Interviewer: The target is an HPr-rel-A system PqqD family peptide chaperone from Undibacterium, possibly just one domain of it: MSHIIKKNPPLSPLWSLASPAQLCIRVWEDDETAVVYDARSGDTHLIEPLGLAILSLLRDEPHNIASINLQLTSLYAPEDHVSIFDLIPTVLRDMHDVGLIVEIPA

The starting binder is a nanobody, numbered sequentially along its chain: QVKLEESGGGLVQAGGSLRLSCAASGSTLGILMTGWFRQAPGKEREFVADILSIGGSTYYADSVKGRFTIYRDNYKNTVYLQMNSLKPEDTAVYYCNAFNIKEFRNYWGQGTQVTVSS

The two are predicted to dock like this:
């Protein structure tokens, strides 16, 4: 009997903090904003709530987009899931573009 | 929505230990992290430690790293701060803090006094 070789789907890339020790996060409750100070460049980046949640998860370990989605489900009510998950790829791209996160091999 | 209650503070000799507790009641939906800040008289409130609600990642201020340990008991909805090798400069009111990412809002306990005598 021939065996059907089923290719594993390609693993989504893992995202990691670019320099965990050099990124300092501060939150302003009054303005509903978070700020990340990057000690490497001296730059300050304004981070929206979803970005803050993602950066906080990446403090623990690298995550791919599927595991980011899974982890965030416990923080948001089910009625918010579709809208939040639709934004994650854009937030990741934006944070990558300014050097806060990097892609690493799965 | 979430209500935080600290306990375990007190007077201790330098080199001693204390364990602070922060019990959470009410809704914890949206809480991203729970942790501790402290404030000595005349000084700004400073970060001590936090722990993520998911995955259990911990983070410490440099001044307490290696001496303090934060951990969580999910059954009791309680976060603990084990403080060892206490120094007089650790004297402060310690506040439990929980950050709700959906509301983008910090919740604070009323504080518990820790006094370390030389």
């Amino acid at each position: 009997m021939s065996h059907i070789i089923k290719k594993n789907p390609p693993l989504s890339p893992l995202w990691s903090l670019a320099s965990p020790a050099q990124l300092c996060i501060r939150v302003w409750e009054d303005d509903e904003t978070a700020v990340v100070y990057d000690a490497r460049s001296g730059d300050t980046h304004l981070i929206e709530p979803l970005g803050l949640a993602i950066l906080s998860l990446l403090r623990d370990e690298p995550h791919n987009i599927a595991s980011i989605n899974l982890q965030l489900t416990s923080l948001y009510a089910p009625e918010d899931h579709v809208s939040i998950f639709d934004l994650i790829p854009t937030v990741l791209r934006d944070m990558h573009d300014v050097g806060l996160i990097v892609e690493i091999p799965a | 929505q979430v209500k935080l209650e600290e306990s375990g503070g007190g007077l201790v000799q330098a080199g001693g230990s204390l364990r602070l507790s922060c019990a959470a009641s009410g809704s914890t939906l949206g809480i991203l992290m729970t942790g501790w800040f402290r404030q000595a008289p005349g000084k700004e409130r400073e970060f001590v430690a936090d722990i993520l609600s998911i995955g259990g990642s911990t983070y410490y201020a440099d001044s307490v790293k290696g001496r303090f340990t934060i951990y969580r008991d999910n059954y009791k909805n309680t976060v603990y701060l084990q403080m060892n090798s206490l120094k007089p400069e650790d004297t402060a009111v310690y506040y439990c803090n929980a950050f709700n990412i959906k509301e983008f809002r910090n919740y604070w306990g009323q504080g518990t006094q820790v006094t370390v005598s030389s």

Where do they meet?

Designer: All the structures and binding outcomes here come from computation, not measurement. The nanobody's CDR3 loop covers a largely nonpolar patch around the target's Val27, Pro49 and Leu52. CDR2 lies along the target helix carrying Ser56, Leu57, Arg59 and Asp60, while CDR1 reaches the target's Ala53 and Leu75.

Interviewer: Take the starting design as the current lead. Would Y59W, in CDR2, disrupt binding?

Designer: No, it is predicted to enhance binding, and becomes the current lead. The binder's Tyr59 only grazes the target's Arg59, whereas tryptophan rests against it, probably because a broader ring suits arginine's flat, charged end. The binder's Ser57 also gains a hydrogen bond to that arginine, and its Asn106 meets the target's Glu29, though its Ile101 loses some packing.

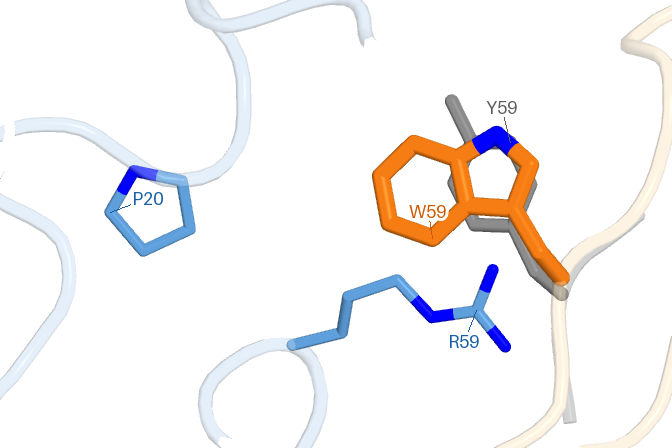
Y59W beside the target's Pro20 and Arg59, with the old side chain gray, the new one orange and target residues blue. Here and below, any dashes link polar atoms that lie close in one sampled model; a bond that most other predictions lack is treated as absent in the text.

Interviewer: Is binding diminished in the CDR1 mutant L29P?

Designer: Yes, in the prediction, so Leu29 stays. It leans on the target's Tyr76, while proline finds no lasting partner. The binder also loses Gly30's backbone hydrogen bond to the target's Leu75 and Lys102's salt bridge to the target's Asp80. Proline's rigid backbone may reshape the loop.

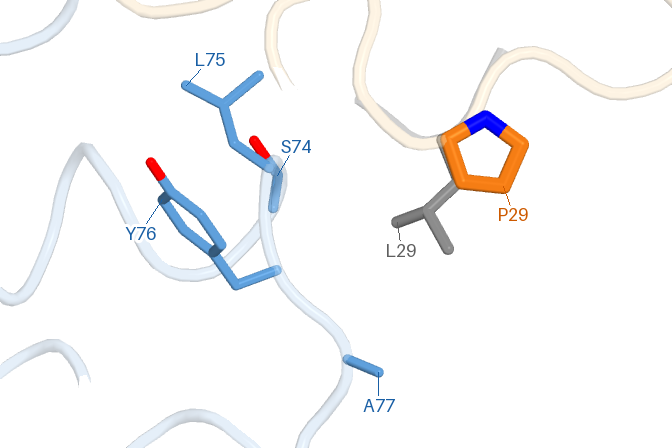
L29P with the target's Leu75, Tyr76 and Ala77.

Interviewer: Does the CDR3 mutant N106S bind the target better or worse than the current lead?

Designer: Better, as modelled, and it is carried forward. The binder's asparagine lies against the target's Glu29, and the smaller serine has no consistent contact in this model. The contacts don't explain the gain.

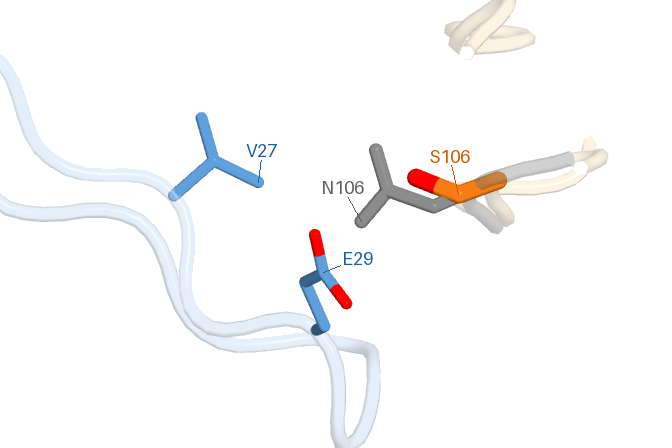
N106S with the target's Val27 and Glu29.

Interviewer: Would F104W, also in CDR3, disrupt binding?

Designer: Yes, predicted binding weakens, so we keep Phe104. It nestles among the target's Val27, Glu32, Thr33, Pro49 and Leu52. Tryptophan retains those, adds Glu29 and Ala34, and hydrogen-bonds to the target's Trp28 backbone. But the binder's Ser57 loses its bond to the target's Arg59, so perhaps accommodating the larger ring shifts the whole nanobody.

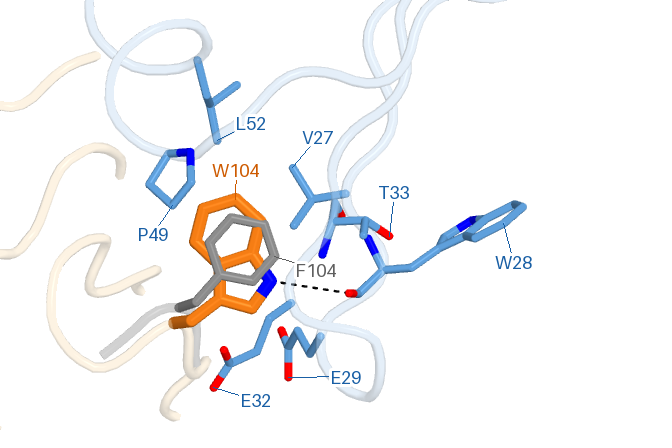
F104W among the target's Val27, Trp28, Glu32, Pro49 and Leu52.

Interviewer: Is binding diminished with G55D in CDR2 and I101V in CDR3 together?

Designer: Yes, it is computed to fall, and neither is kept. Where glycine skims the target's Gln71, aspartate touches the target's Leu57 but brings negative charge near its Asp60. Valine, shorter than isoleucine, holds the target's Pro49 but lets go of its Leu52. Either repulsion or lost packing could be responsible.

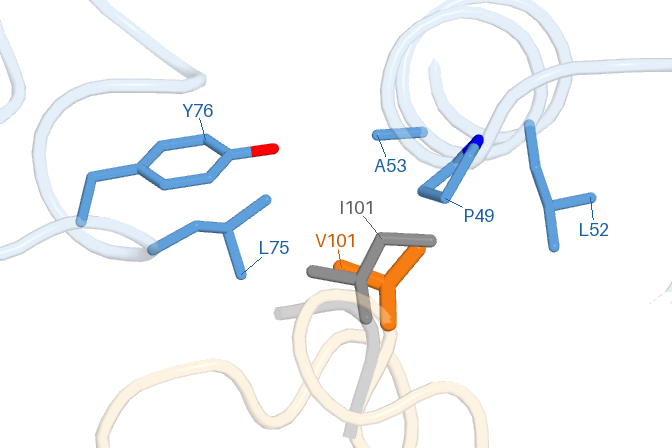
I101V with the target's Pro49, Leu52 and Ala53.

Interviewer: Tell me whether S57N, in CDR2, binds better or worse than the current lead.

Designer: Worse, by prediction, so it is dropped. Both side chains sit against the target's Asp60, but asparagine trades serine's hydrogen bond to the target's Arg59 for one to its Leu57 backbone. The longer side chain may fit less comfortably so near the helix.

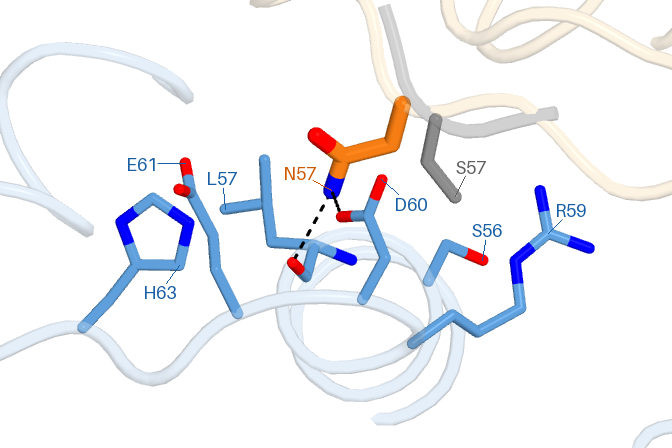
S57N with the target's Leu57, Arg59 and Asp60.

Interviewer: Would S57G, paired with K102H in CDR3, disrupt binding?

Designer: No, modelled binding improves, and both swaps join the current lead. Gly57 gives up serine's contacts and bonds to the target's Asp60 through its backbone, while the binder's Gly55 does likewise with the target's Gln71. His102 replaces lysine's salt bridge to the target's Asp80 with packing on Tyr76 and a hydrogen bond to the Leu75 backbone. The binder's Asp50 loses its salt bridge to the target's Arg59. A closer fit may outweigh the lost charge pairs, but neither swap can claim the credit alone.

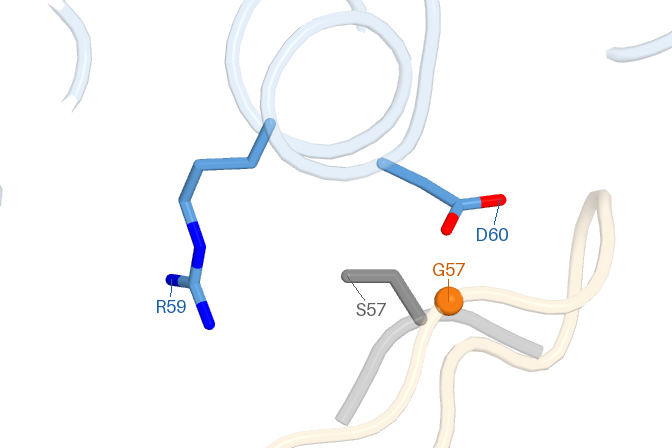
S57G with the target's Arg59 and Asp60.

Interviewer: Is binding diminished in the mutant combining G30H in CDR1 with W59Y and F104W?

Designer: Yes, sharply in the prediction, and all are discarded. His30 keeps glycine's backbone bond to the target's Leu75 and adds contact with its Tyr76, while the binder's His102 loses both partners, suggesting competition for that spot. The binder's Gly57 also loses its bond. The new rings at 59 and 104 keep the same partners, though each was the less favored choice when compared singly.

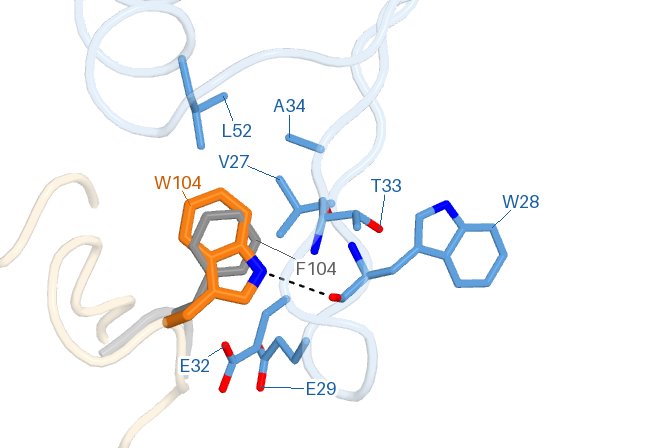
F104W with the target's Val27, Glu32, Thr33, Ala34 and Leu52.

Interviewer: With L52F in CDR2 and R105V in CDR3, does the nanobody bind the target better or worse than the current lead?

Designer: Much worse, as computed, so the current lead stands. The binder's Leu52 rests on the target's Ser56 and Leu57; phenylalanine keeps Ser56 but exchanges Leu57 for Arg59. The backbone bonds from the binder's Gly55 and Gly57 vanish. Position 105 hardly reaches the target's Glu29 either way, so I suspect the ring of displacing CDR2, though this pair can't establish that.

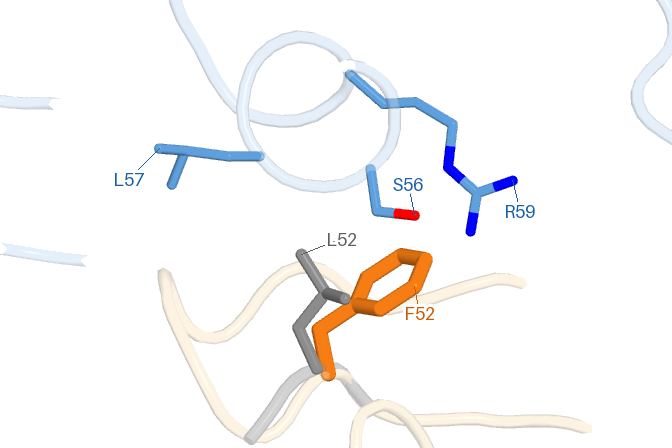
L52F with the target's Ser56, Leu57 and Arg59.

Interviewer: Would G30I, I101L and H102Y together disrupt binding?

Designer: Yes, severely according to the model, and the set is rejected. Ile30 replaces glycine's backbone bond to the target's Leu75 with side-chain packing. Leu101 holds the target's Pro49 but not its Leu52 or Ala53. Tyr102 abandons histidine's partners and just brushes the target's Asp80. The binder's Leu29 and Gly57 lose their hold too, and a restored salt bridge from its Asp50 doesn't appear to compensate. The blame can't be divided.

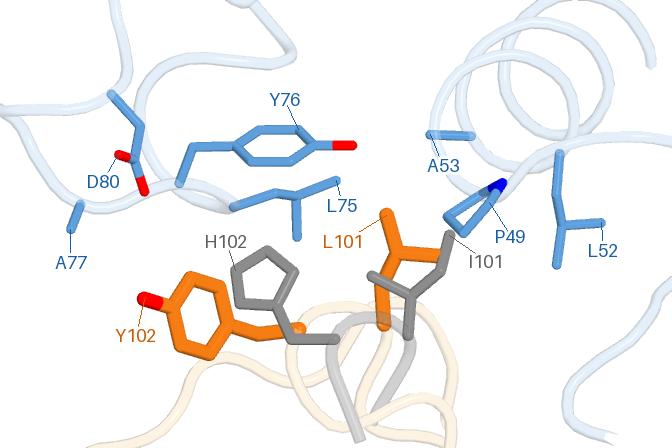
I101L and H102Y with the target's Pro49, Leu52, Leu75, Tyr76 and Asp80.

Interviewer: Is binding diminished with G55R plus F99R, in CDR3?

Designer: Yes, predicted binding drops steeply, and neither stays. The model can't place this mutant reliably, so I can only reason from the old contacts. The binder's Gly55 bonds to the target's Gln71, and its Phe99 covers the target's Val27, Glu29 and Leu52. Long, charged arginines could crowd the first site and suit the mostly greasy second one poorly.

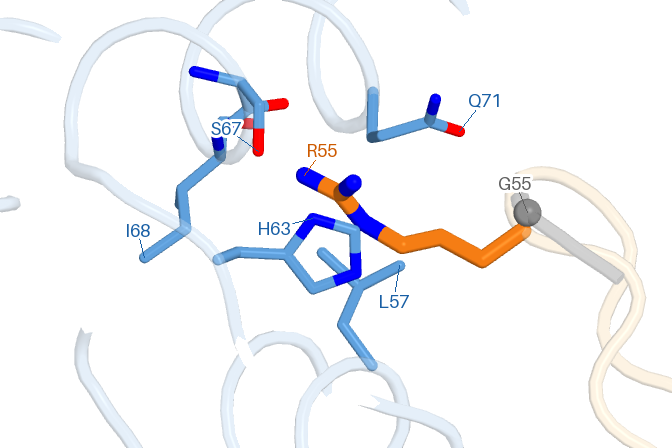
G55R laid onto the earlier design's pose, near the target's Leu57, His63 and Gln71.

Interviewer: Tell me whether I54Y, in CDR2, binds better or worse.

Designer: Worse, in the model, so Ile54 remains. It tucks among the target's Leu57, Gln71 and Leu75, while tyrosine reaches only the target's Ser74. The binder's Gly57 also loses its bond. The ring seems too large for the space isoleucine fills.

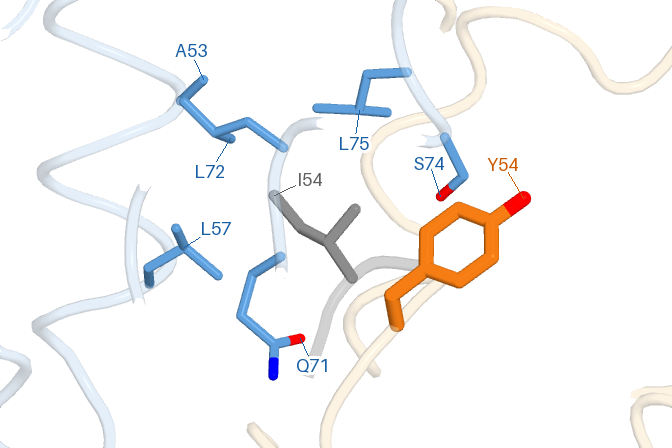
I54Y with the target's Leu57, Gln71, Ser74 and Leu75.

Interviewer: Would D50E and G56T in CDR2, along with I101L, disrupt binding?

Designer: No, binding is expected to strengthen, and this becomes the current lead. The binder's Asp50 has no stable partner, but glutamate, one carbon longer, forms a salt bridge with the target's Arg59. Thr56 hydrogen-bonds to the target's Asp60, which glycine scarcely meets. Leu101 keeps the target's Pro49 and Leu52 while losing Ala53. The new polar contacts are a plausible explanation, though no swap is isolated.

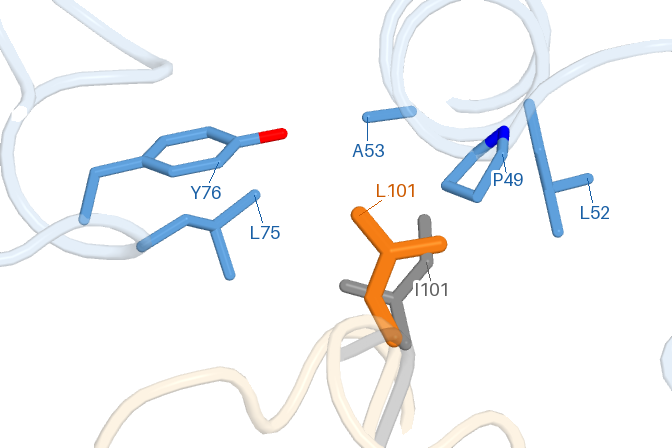
I101L with the target's Pro49, Leu52 and Ala53.

Interviewer: Is binding diminished in the G57E mutant?

Designer: Yes, greatly, by prediction, so Gly57 stays. Glutamate gains a salt bridge with the target's Arg59 and bonds to the Asp60 backbone, but it also sits beside Asp60's negative charge. The binder's Ile54 and Gly55 lose the target's Gln71, and its Trp59 loses the target's Asp60. Bulk and repulsion probably pry the loop from its close fit.

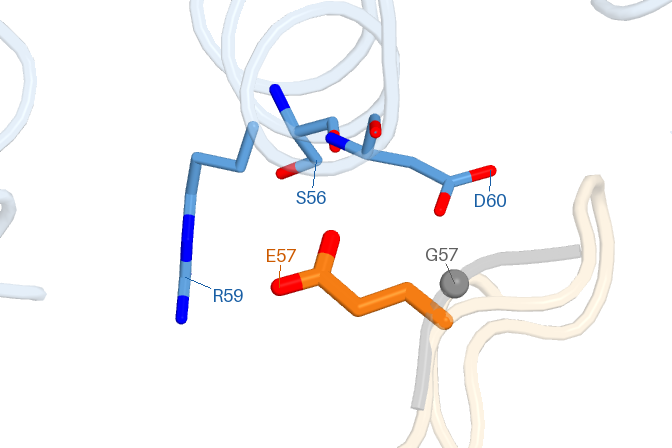
G57E with the target's Ser56, Arg59 and Asp60.

Interviewer: Does the I54N mutant bind the target better or worse than the current lead?

Designer: Worse, as computed, and it isn't adopted. Asparagine hydrogen-bonds to the target's Gln71 but gives up isoleucine's packing there and on Leu57 and Leu75. CDR1 gains some contacts, while the binder's Gly55 and Gly57 lose their backbone bonds. Taken with tyrosine, this suggests the site wants a nonpolar side chain of moderate size.

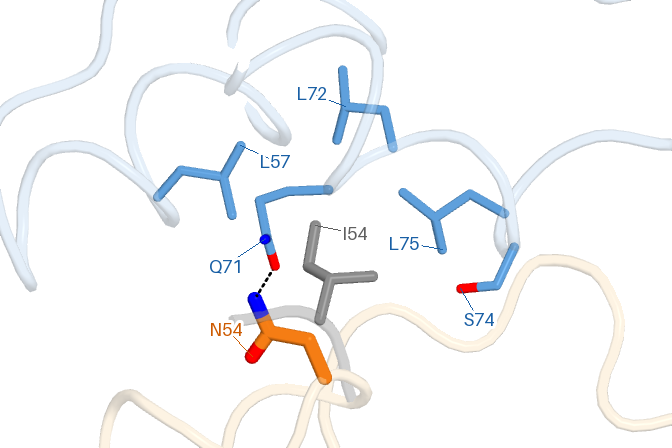
I54N with the target's Leu57, Gln71 and Leu75.

Interviewer: Would L32Y in CDR1, together with T56R, disrupt binding?

Designer: Yes, the predicted loss is large, and both are set aside. No trustworthy arrangement emerges, so the new contacts are unknown. In the current lead, the binder's Leu32 sits on the target's Ala53 and its Thr56 bonds to the target's Asp60. Either larger replacement might fail to fit, even though arginine's charge complements aspartate.

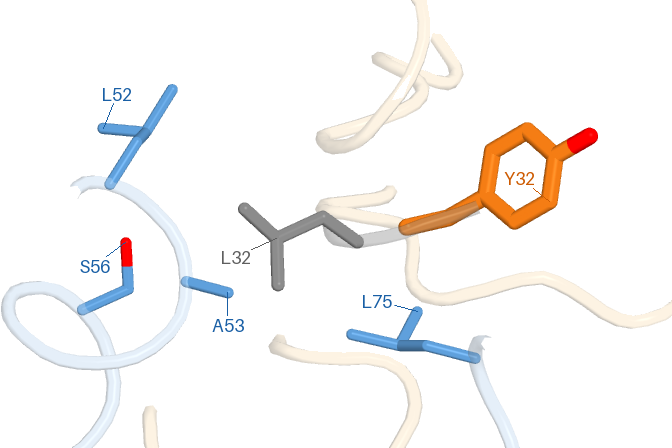
L32Y laid onto the earlier design's pose, near the target's Leu52, Ala53 and Ser56.

Interviewer: Is binding diminished with G57S, F99L and L101I combined?

Designer: Yes, heavily in the model, so nothing changes. Ser57 still bonds to the target's Asp60, now to its backbone, and Ile101 has the same partners as leucine. Leu99 keeps the target's Val27 but loses phenylalanine's reach to Glu29 and Leu52. The binder's Leu52 and Trp59 also shed contacts. Losing the ring and crowding CDR2 may both contribute.

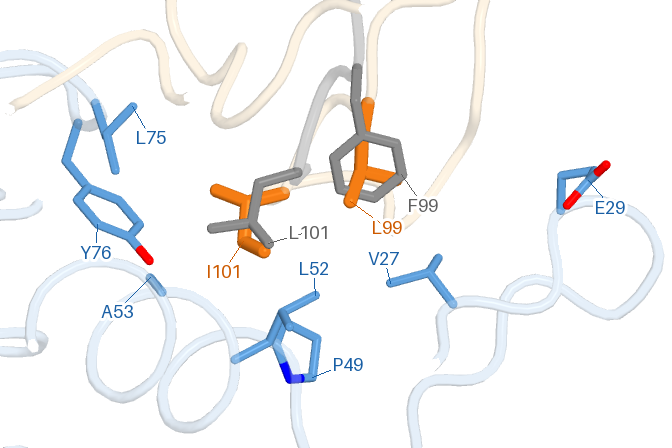
L101I and F99L with the target's Val27, Glu29, Pro49 and Leu52.

Interviewer: Tell me whether L32V binds better or worse than the current lead.

Designer: Far worse, by prediction, so we keep Leu32. It contacts the target's Ala53, whereas valine touches the target's Leu75 instead. Leucine's length and shape may matter here, but so small a contact change hardly explains so large a drop.

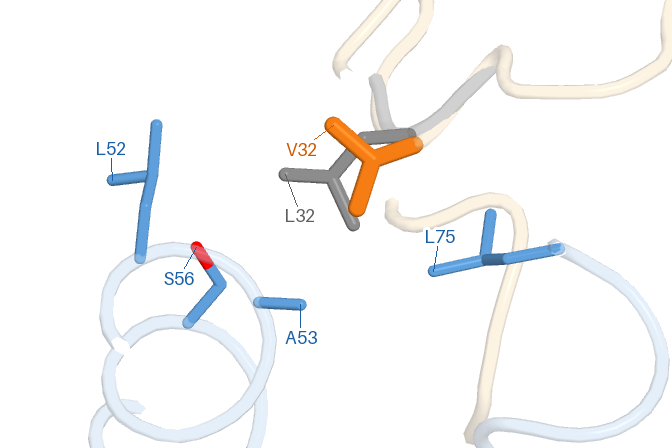
L32V with the target's Ala53, Ser56 and Leu75.

Interviewer: Would L29V with G30F disrupt binding?

Designer: Yes, modelled binding is weaker, and neither is retained. The binder's Leu29 lies on the target's Tyr76 and Ala77, while valine only skims Ser74 and Leu75. Phe30 presses on the target's Leu75 and Tyr76, where glycine by now makes little contact. Apparently that doesn't make up for the lost leucine, although the ring could carry its own cost.

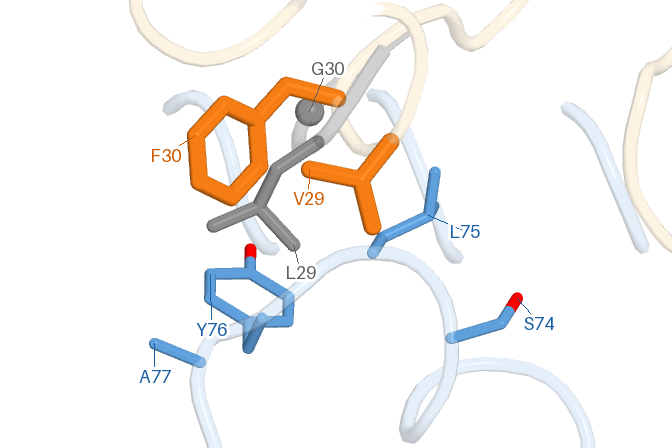
L29V and G30F with the target's Ser74, Leu75, Tyr76 and Ala77.

Interviewer: Which design comes out best overall?

Designer: The one carrying D50E, G56T, S57G, Y59W, I101L, K102H and N106S. It is predicted to bind far better than the start, with a confidently modelled interface. Its sequence is: QVKLEESGGGLVQAGGSLRLSCAASGSTLGILMTGWFRQAPGKEREFVAEILSIGTGTWYADSVKGRFTIYRDNYKNTVYLQMNSLKPEDTAVYYCNAFNLHEFRSYWGQGTQVTVSS

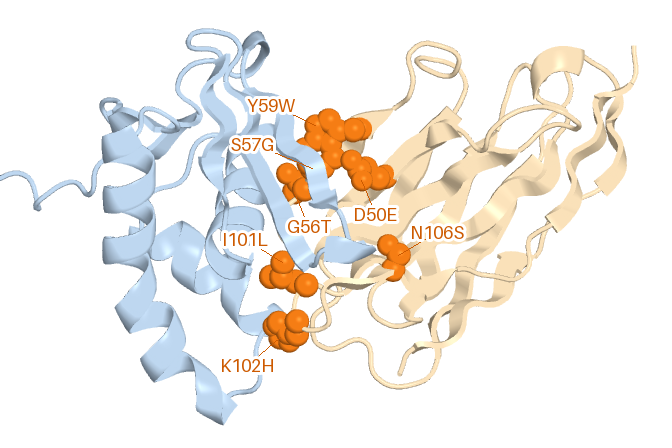
The whole final complex, with the target pale blue, the binder pale orange and side chains that differ from the start as orange spheres.

Interviewer: What does this target want from a binder?

Designer: The predictions favor well-fitted nonpolar side chains bordered by hydrogen bonds. The binder's Phe99, Leu101 and Phe104 cover the target's patch around Val27, Pro49 and Leu52. The binder's Leu32, Leu52 and Ile54 meet the target's helices at Ala53, Ser56, Leu57 and Leu75. At the edges, the binder's Leu29 and His102 hold the target's Tyr76, and its small Ser106 hydrogen-bonds to the target's Glu29 in the final model.

Around the target's Arg59 and Asp60, they favor a binder with tryptophan at 59, a long acid at 50 and a small hydrogen-bond donor at 56. Glycines at 55 and 57 leave its backbone free to bond to the target's Gln71 and Asp60. Several of these choices are supported only in combination.

They disfavor larger rings at binder positions 54 and 104, a polar residue at 54, valine at 32, proline at 29 and an acid at 57. With less certainty, they also argue against bulk at 30, 52 or 55 and against losing the ring at 99. Added contacts often accompany weaker predicted binding when CDR2 loses its hydrogen bonds, so judge each swap by its effect on the whole interface.